# Designing a minibinder against EngB

The target is the probable GTP-binding protein EngB from Syntrophomonas wolfei subsp. wolfei: MELKIKKAELEGIYVDINQLPVGNIPEIALAGRSNVGKSSLINKICNRKNLAKSSSTPGKTRTINYYLINDQWFMVDLPGYGYARVSREEKARWKKMVEAYLSQREQLRGVIQLLDIRHEPGENDILMKDWLLHLQIPVLVVATKADKLSRGARMKHIAIIRKTLDLPEMPLVFSAQSGDGVEELKAALAELL

The starting binder has 63 residues: MDEQEEFEARVRAFYDAVEAGELSDEEARRVLRRLFLRLPLAVYYDGEEAERFRRLYRRFRPR

Modelled complex:
């Protein structure tokens, strides 16, 4: 039985690792390129329209966003990689924030790494996956925007993703638009918790 | 020298050594691994040296 999500709330928006919630509440984080669909995934599985928001504001400081689910665990939205219209100093700052989060956060149960199903993983996707493996963090790879491909094309593309990232299992196919993969994703989240 | 300047300098030196044929594949993998471990999450850097690092990583990354 997958986890049923009955309640989801924005807990906080943080710019510093020292601001994060204190305690032992389990966390599952989301990683991926900017524009890969992290906000849409959050909103879809939480059955909310505007809980998570994509930022398009130039120069906006990147944050770690915490969403409290069923008063029992946090879904954690990490800054997207591969894009920044900010100073080198700002990039270095939020890079250090994400690095500290992944290496120090004991409550972290796993990372969902999102990729756009339409594209072969890029170098940044490979680097992030390898870093998570180095840290021994469980990784669930989710191929988003599946509604943009026919079923036959989906199978070809997820095989490429699996090979490129050297994954033991096929990526989970997901579409926020159609709802494909929502129940499978909830079941996987329950296993990580 | 800040962390990004150090990253860029080390990547430039590594790239030049590879292009000059001064490193065996095993030596290149070892240098790459040390860069990866010393400067984690390079995915957040941009610029020419960051792109060079990403290309070198694809070529020599561990399996």
């Amino acid at each position: 039985m997958e986890l049923k999500i009955k309640k989801a709330e924005l807990e906080g928006i943080y710019v510093d690792i020292n601001q994060l919630p204190v305690g032992n509440i389990p966390e599952i984080a989301l990683a991926g390129r900017s524009n890969v669909g992290k906000s849409s995934l959050i909103n879809k599985i939480c059955n909310r329209k505007n809980l998570a928001k994509s930022s398009s504001t130039p120069g906006k400081t990147r944050t770690i966003n915490y969403y409290l689910i069923n008063d029992q665990w946090f879904m954690v939205d990490l800054p997207g990689y591969g894009y920044a219209r900010v100073s080198r100093e700002e990039k270095a700052r939020w890079k250090k924030m994400v690095e500290a989060y992944l290496s120090q956060r004991e409550q972290l149960r796993g990372v969902i790494q999102l990729l756009d199903i339409r594209h072969e993983p890029g170098e940044n996707d490979i680097l992030m996956k390898d870093w998570l493996l180095h840290l021994q963090i469980p990784v669930l790879v989710v191929a988003t925007k599946a509604d943009k491909l026919s079923r036959g094309a989906r199978m070809k593309h997820i095989a490429i993703i699996r090979k490129t990232l050297d994954l033991p299992e096929m990526p989970l196919v997901f579409s926020a638009q159609s709802g494909d993969g929502v129940e499978e994703l909830k079941a996987a989240l329950a296993e990580l918790l | 020298m800040d962390e990004q300047e150090e990253f860029e300098a080390r990547v430039r030196a590594f790239y030049d050594a590879v292009e000059a044929g001064e490193l065996s594949d095993e030596e290149a993998r070892r240098v790459l691994r040390r860069l990866f471990l010393r400067l984690p999450l390079a995915v957040y850097y941009d610029g020419e040296e960051a792109e060079r690092f990403r290309r070198l990583y694809r070529r020599f990354r561990p399996r």

The target site includes a loop around Y81 and helical stretches spanning R88 to E99 and E123 to H134. Below, positions up to 63 are the binder's, and higher numbers are the target's. All structures and outcomes here are computed, and none has been checked by experiment.

## The central loop and its flanking helices

Loop residue V43 rests against Y81, N124 and L127, and F53 in helix 3 against L127. With V to L at position 43 and F to Y at position 53, is predicted binding tightened or loosened? Tightened, by the look of it, and both changes carry forward. L43 adds M128 and a backbone hydrogen bond with G82, while Y53 keeps L127. Leucine's reach may help, but the credit cannot be divided.

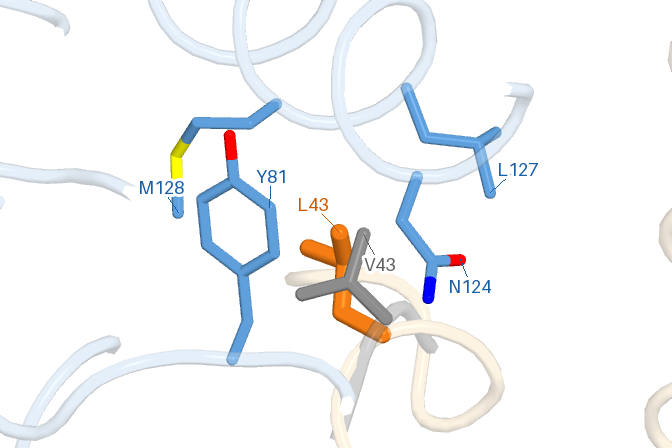
V to L at position 43 beside Y81, N124, L127 and M128, with the old side chain gray, the new one orange and target residues blue. Throughout, dashed lines are the polar contacts of just the one model drawn; the description keeps to bonds found in a majority of the models.

E8 in helix 1 forms a salt bridge with R88, and L37 in helix 2 grazes W131 and H134. Should E to N at position 8 with L to M at position 37 be considered a downgrade? Yes, a large predicted one, with no reliable placement on the target. Losing the charge that pairs with R88 may matter, though either change could be responsible.

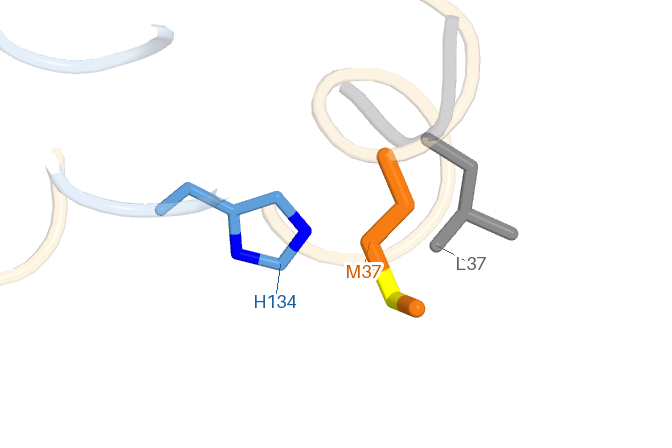
L to M at position 37, near H134.

R54 in helix 3 lies against E123 and hydrogen-bonds to N124. Does modelled binding get worse or better with R to G at position 54? Much worse, most likely: the binder finds no dependable position. Glycine removes the side chain and may also destabilize the helix.

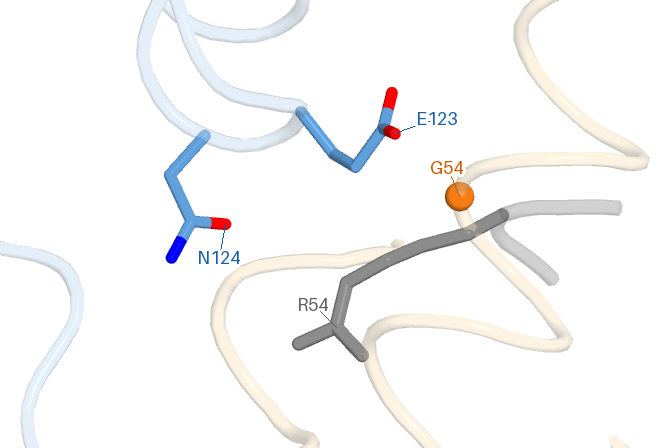
R to G at position 54, near E123 and N124.

In the loop, A42 brushes N124 and L127, while Y45 leans on R88 and K91. Is A to I at position 42 with Y to R at position 45 an upgrade? No, a steep predicted downgrade, leaving the complex uncertain. Isoleucine may crowd the loop, or arginine may repel its positive neighbours.

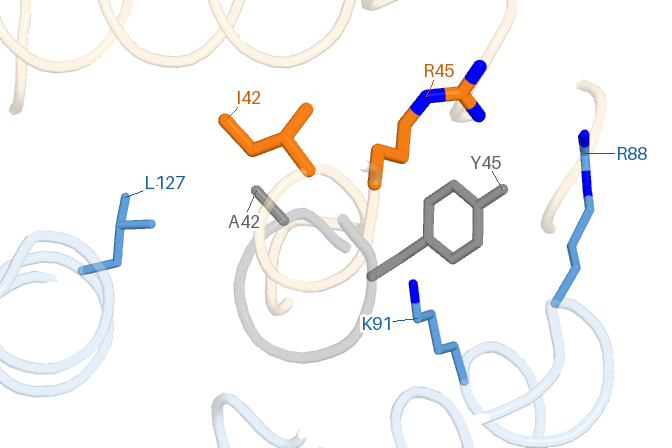
Y to R at position 45 and A to I at position 42, with R88, K91 and L127.

Loop residue P40 sits against W131. Is the variant with P to F at position 40 predicted to be the better binder? No, far worse, with no trustworthy binding arrangement. Proline's compact, rigid ring probably shapes the loop in a way phenylalanine cannot.

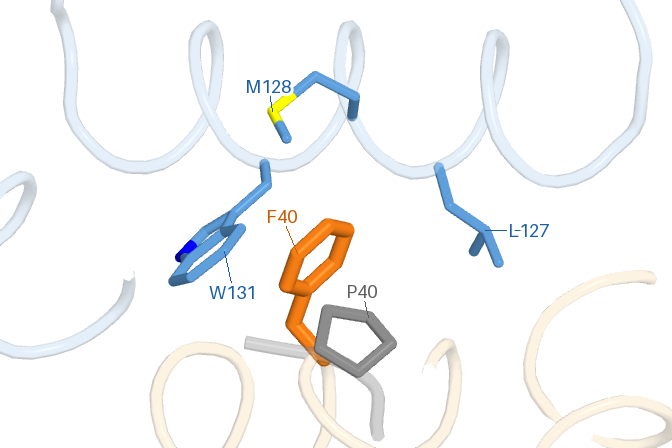
P to F at position 40, with L127, M128 and W131.

Y57 in helix 3 contacts L127 and D130, hydrogen-bonding to the latter. With Y to L at position 57, is predicted binding tightened or loosened? Sharply loosened, and the binder's placement becomes uncertain. Leucine is hydrophobic but lacks the hydroxyl that presumably suits D130.

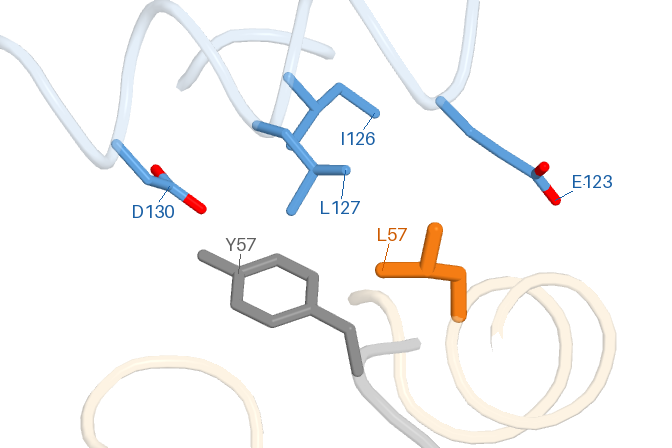
Y to L at position 57, with E123, I126, L127 and D130.

## Around K95, E99 and the hydrophobic patch

R38 in helix 2 forms a salt bridge with E99 but lies near the positive K95. Should R to E at position 38 be considered a downgrade? No, a predicted upgrade, and it joins the running best. E38 has no lasting target contact. L39 loses contacts with K95, V98 and E99, while F36 gains L127, L37 gains H134, and P40's backbone hydrogen-bonds to K95. Relieving repulsion may let this segment settle differently.

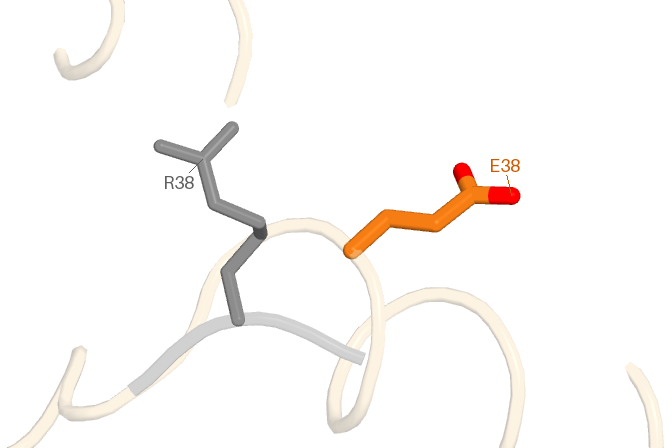
R to E at position 38, with the old binder laid onto the new pose and no target residue close enough to draw.

Loop residue L41 nestles among V98, E99, M128 and W131. Does modelled binding get worse or better with L to F at position 41? Worse, most likely. F41 reaches K95, L102 and L135 but leaves V98, and hydrogen bonds from L43 to N124 and R61 to T164 disappear. The larger ring may shift its neighbours out of place.

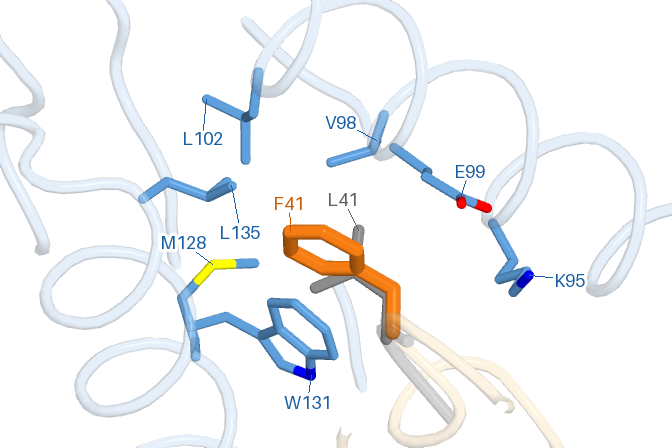
L to F at position 41, among K95, V98, E99, L102, M128, W131 and L135.

Q4 in helix 1 touches R88. L43 contacts Y81, N124, L127 and M128, its backbone now hydrogen-bonded to N124. Is Q to L at position 4 with L to A at position 43 an upgrade? Yes, a large predicted one, and both changes carry forward. L4 stays against R88, perhaps favoring the nonpolar part of its side chain. A43 gives up L127 and M128, while Y44 gains G80 and M128, and R54 rests against N124. The loop may seat better, but neither change is isolated.

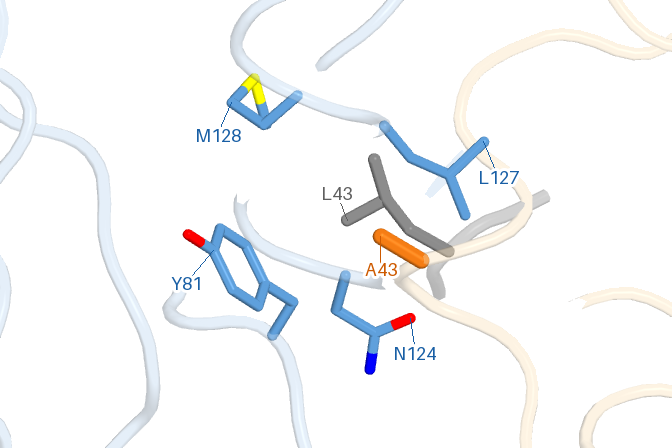
L to A at position 43, with Y81, N124, L127 and M128.

## Helices 1 and 2

E5 in helix 1 has no regular contact with the target. Is the variant with E to G at position 5 predicted to be the better binder? No, comparable, so E5 stays. G5 only skims R88, suggesting this side chain contributes little.

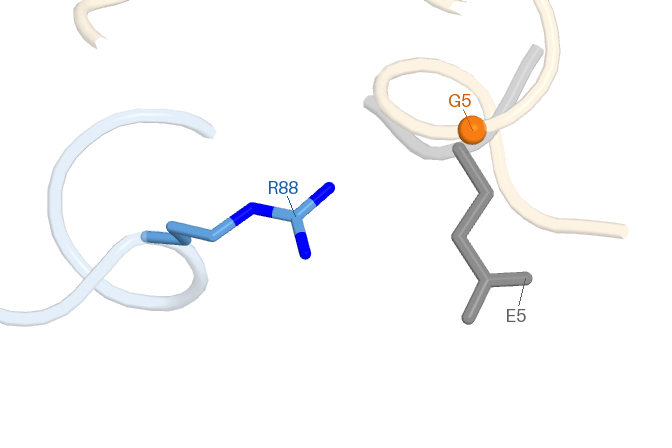
E to G at position 5, near R88.

R33 in helix 2 also lacks a persistent target contact. With R to Y at position 33, is predicted binding tightened or loosened? Seemingly neither, and R33 stays. Y33 brushes H134 and F36 trades L127 for H134, apparently an even exchange.

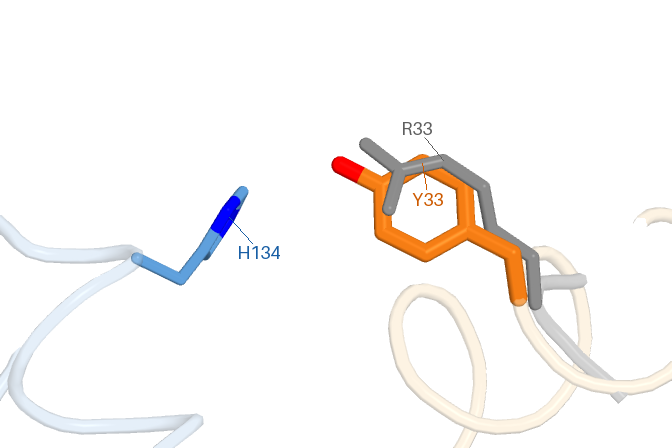
R to Y at position 33, near H134.

In helix 1, E3 forms a salt bridge with K95 while lying near the negative E99, and E8 pairs with R88. Should E to D at both positions 3 and 8 be considered a downgrade? Yes, a large predicted one. D3 switches to K96 and D8 keeps R88, while L4 gains A92 and D46's backbone hydrogen-bonds to R88. These contacts do not readily explain the loss. Aspartate's shorter reach or weaker helix preference may be responsible.

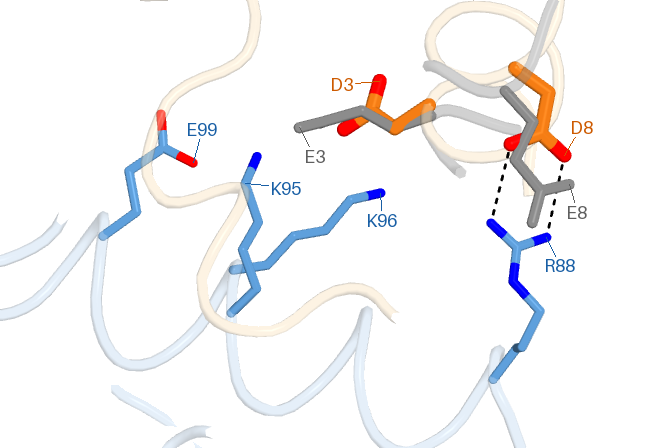
E to D at positions 3 and 8, with R88, K95, K96 and E99.

## The loop and helix 3

A43 touches Y81 and N124, with a backbone hydrogen bond to N124. Does modelled binding get worse or better with A to Q at position 43? Better, most likely, and Q43 enters the running best. It recovers L127 and M128, and its backbone bonds with G82 instead. Leucine once made these same contacts, so they are unlikely to be the whole story. Glutamine's length and polar tip may suit this partly polar spot.

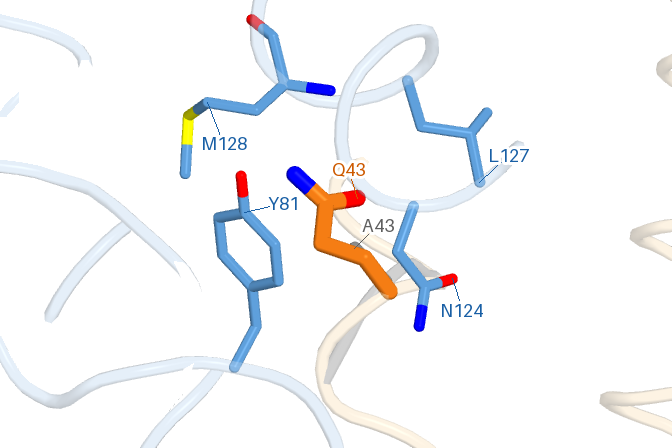
A to Q at position 43, with Y81, N124, L127 and M128.

R54 contacts E123 and hydrogen-bonds to N124, while R61, just past helix 3, touches I126 and forms a salt bridge with D130. Is R to Y at position 54 with R to L at position 61 an upgrade? No, a predicted downgrade. Y54 lies against E123 and L127 without the hydrogen bond, and L61 loses steady contact, though R63 takes over D130 and P40 rests against K95. This acidic edge probably prefers arginines, but their separate contributions are unresolved.

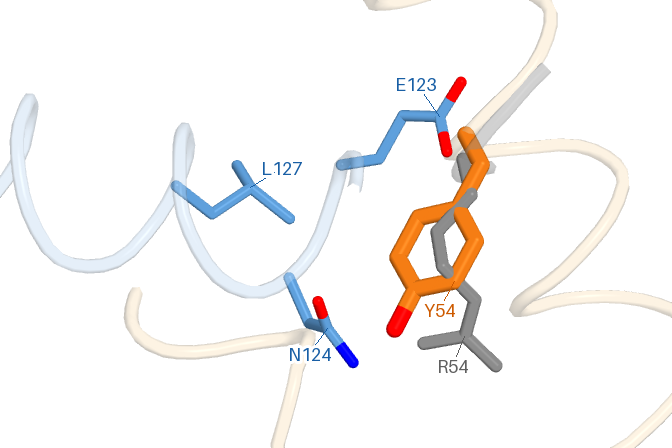
R to Y at position 54, with E123, N124 and L127.

E5 now grazes R88, and loop residue D46 forms a salt bridge with K91. Is the variant with E to S at position 5 and D to M at position 46 predicted to be the better binder? No, far worse, with no credible docking. Since position 5 tolerated glycine earlier, losing the charge opposite K91 is the likelier cause, though it is not tested alone.

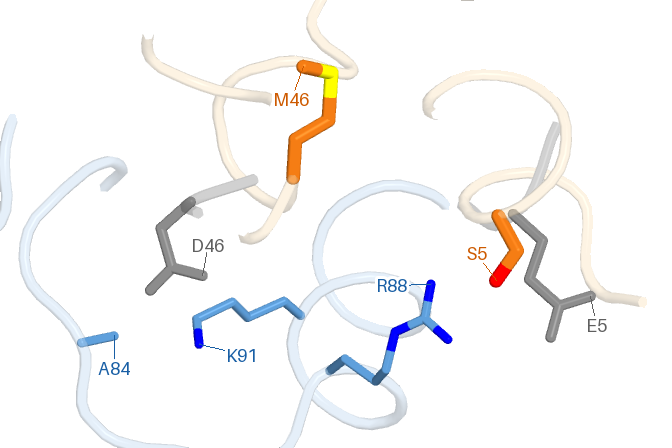
D to M at position 46 and E to S at position 5, with the variant laid onto the earlier design's pose beside A84, R88 and K91.

P40 contacts E99 and W131 and bonds to K95 through its backbone. Q43 contacts Y81, N124, L127 and M128 and bonds with G82. With P to F at position 40 and Q to A at position 43, is predicted binding tightened or loosened? Greatly loosened, with no convincing complex. Alanine was compatible with a good design earlier, whereas F40 alone was very damaging, making phenylalanine the main suspect.

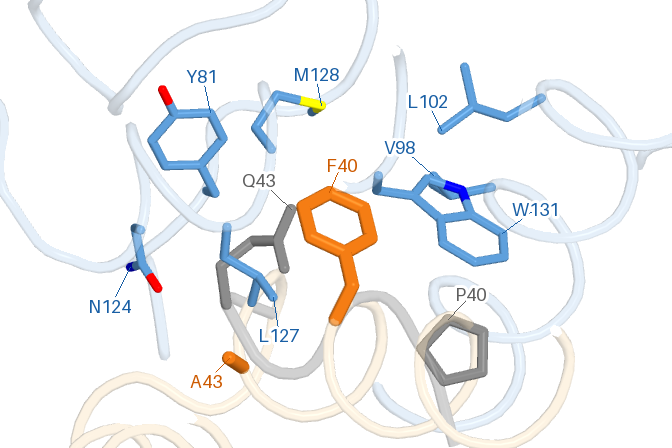
P to F at position 40 and Q to A at position 43, with Y81, V98, L102, N124, L127, M128 and W131.

## What the target wants

The overall best carries L4, E38, Q43 and Y53. It has a confidently modelled interface and is predicted to bind far better than the start: MDELEEFEARVRAFYDAVEAGELSDEEARRVLRRLFLELPLAQYYDGEEAERYRRLYRRFRPR

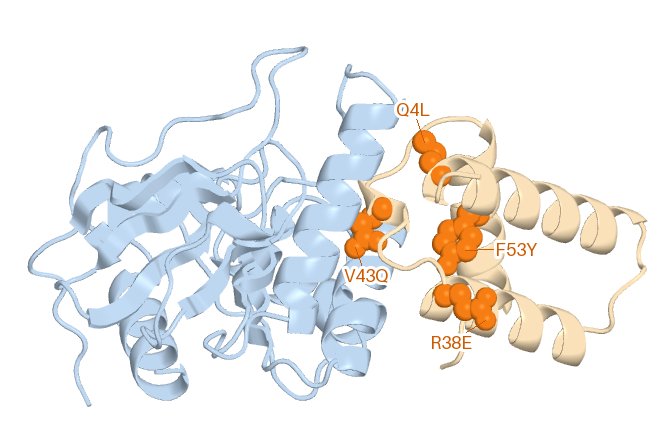
The final complex, with the target pale blue, the binder pale orange and side chains that differ from the start as orange spheres.

The predictions favor a closely fitted central loop: proline at 40 against W131, leucine at 41 by V98 and M128, and glutamine at 43 between Y81 and N124. Y44 contacts both the target's loop and its hydrophobic patch, though it is never varied. Avoid phenylalanine at 40 or 41.

Toward R88, K91 and K95, the favored design keeps glutamates at 3 and 8, leucine at 4, tyrosine at 45 and aspartate at 46, although the evidence comes from paired changes. Glutamate is preferred over arginine at 38. Across the site, the predictions favor tyrosine at 57 by D130 and arginine at 54 by E123 and N124, with weaker support for Y53 and R61. Positions 5 and 33 appear more forgiving. Avoid stripping polar partners from these charged edges, or assuming that a shorter side chain of the same charge will do.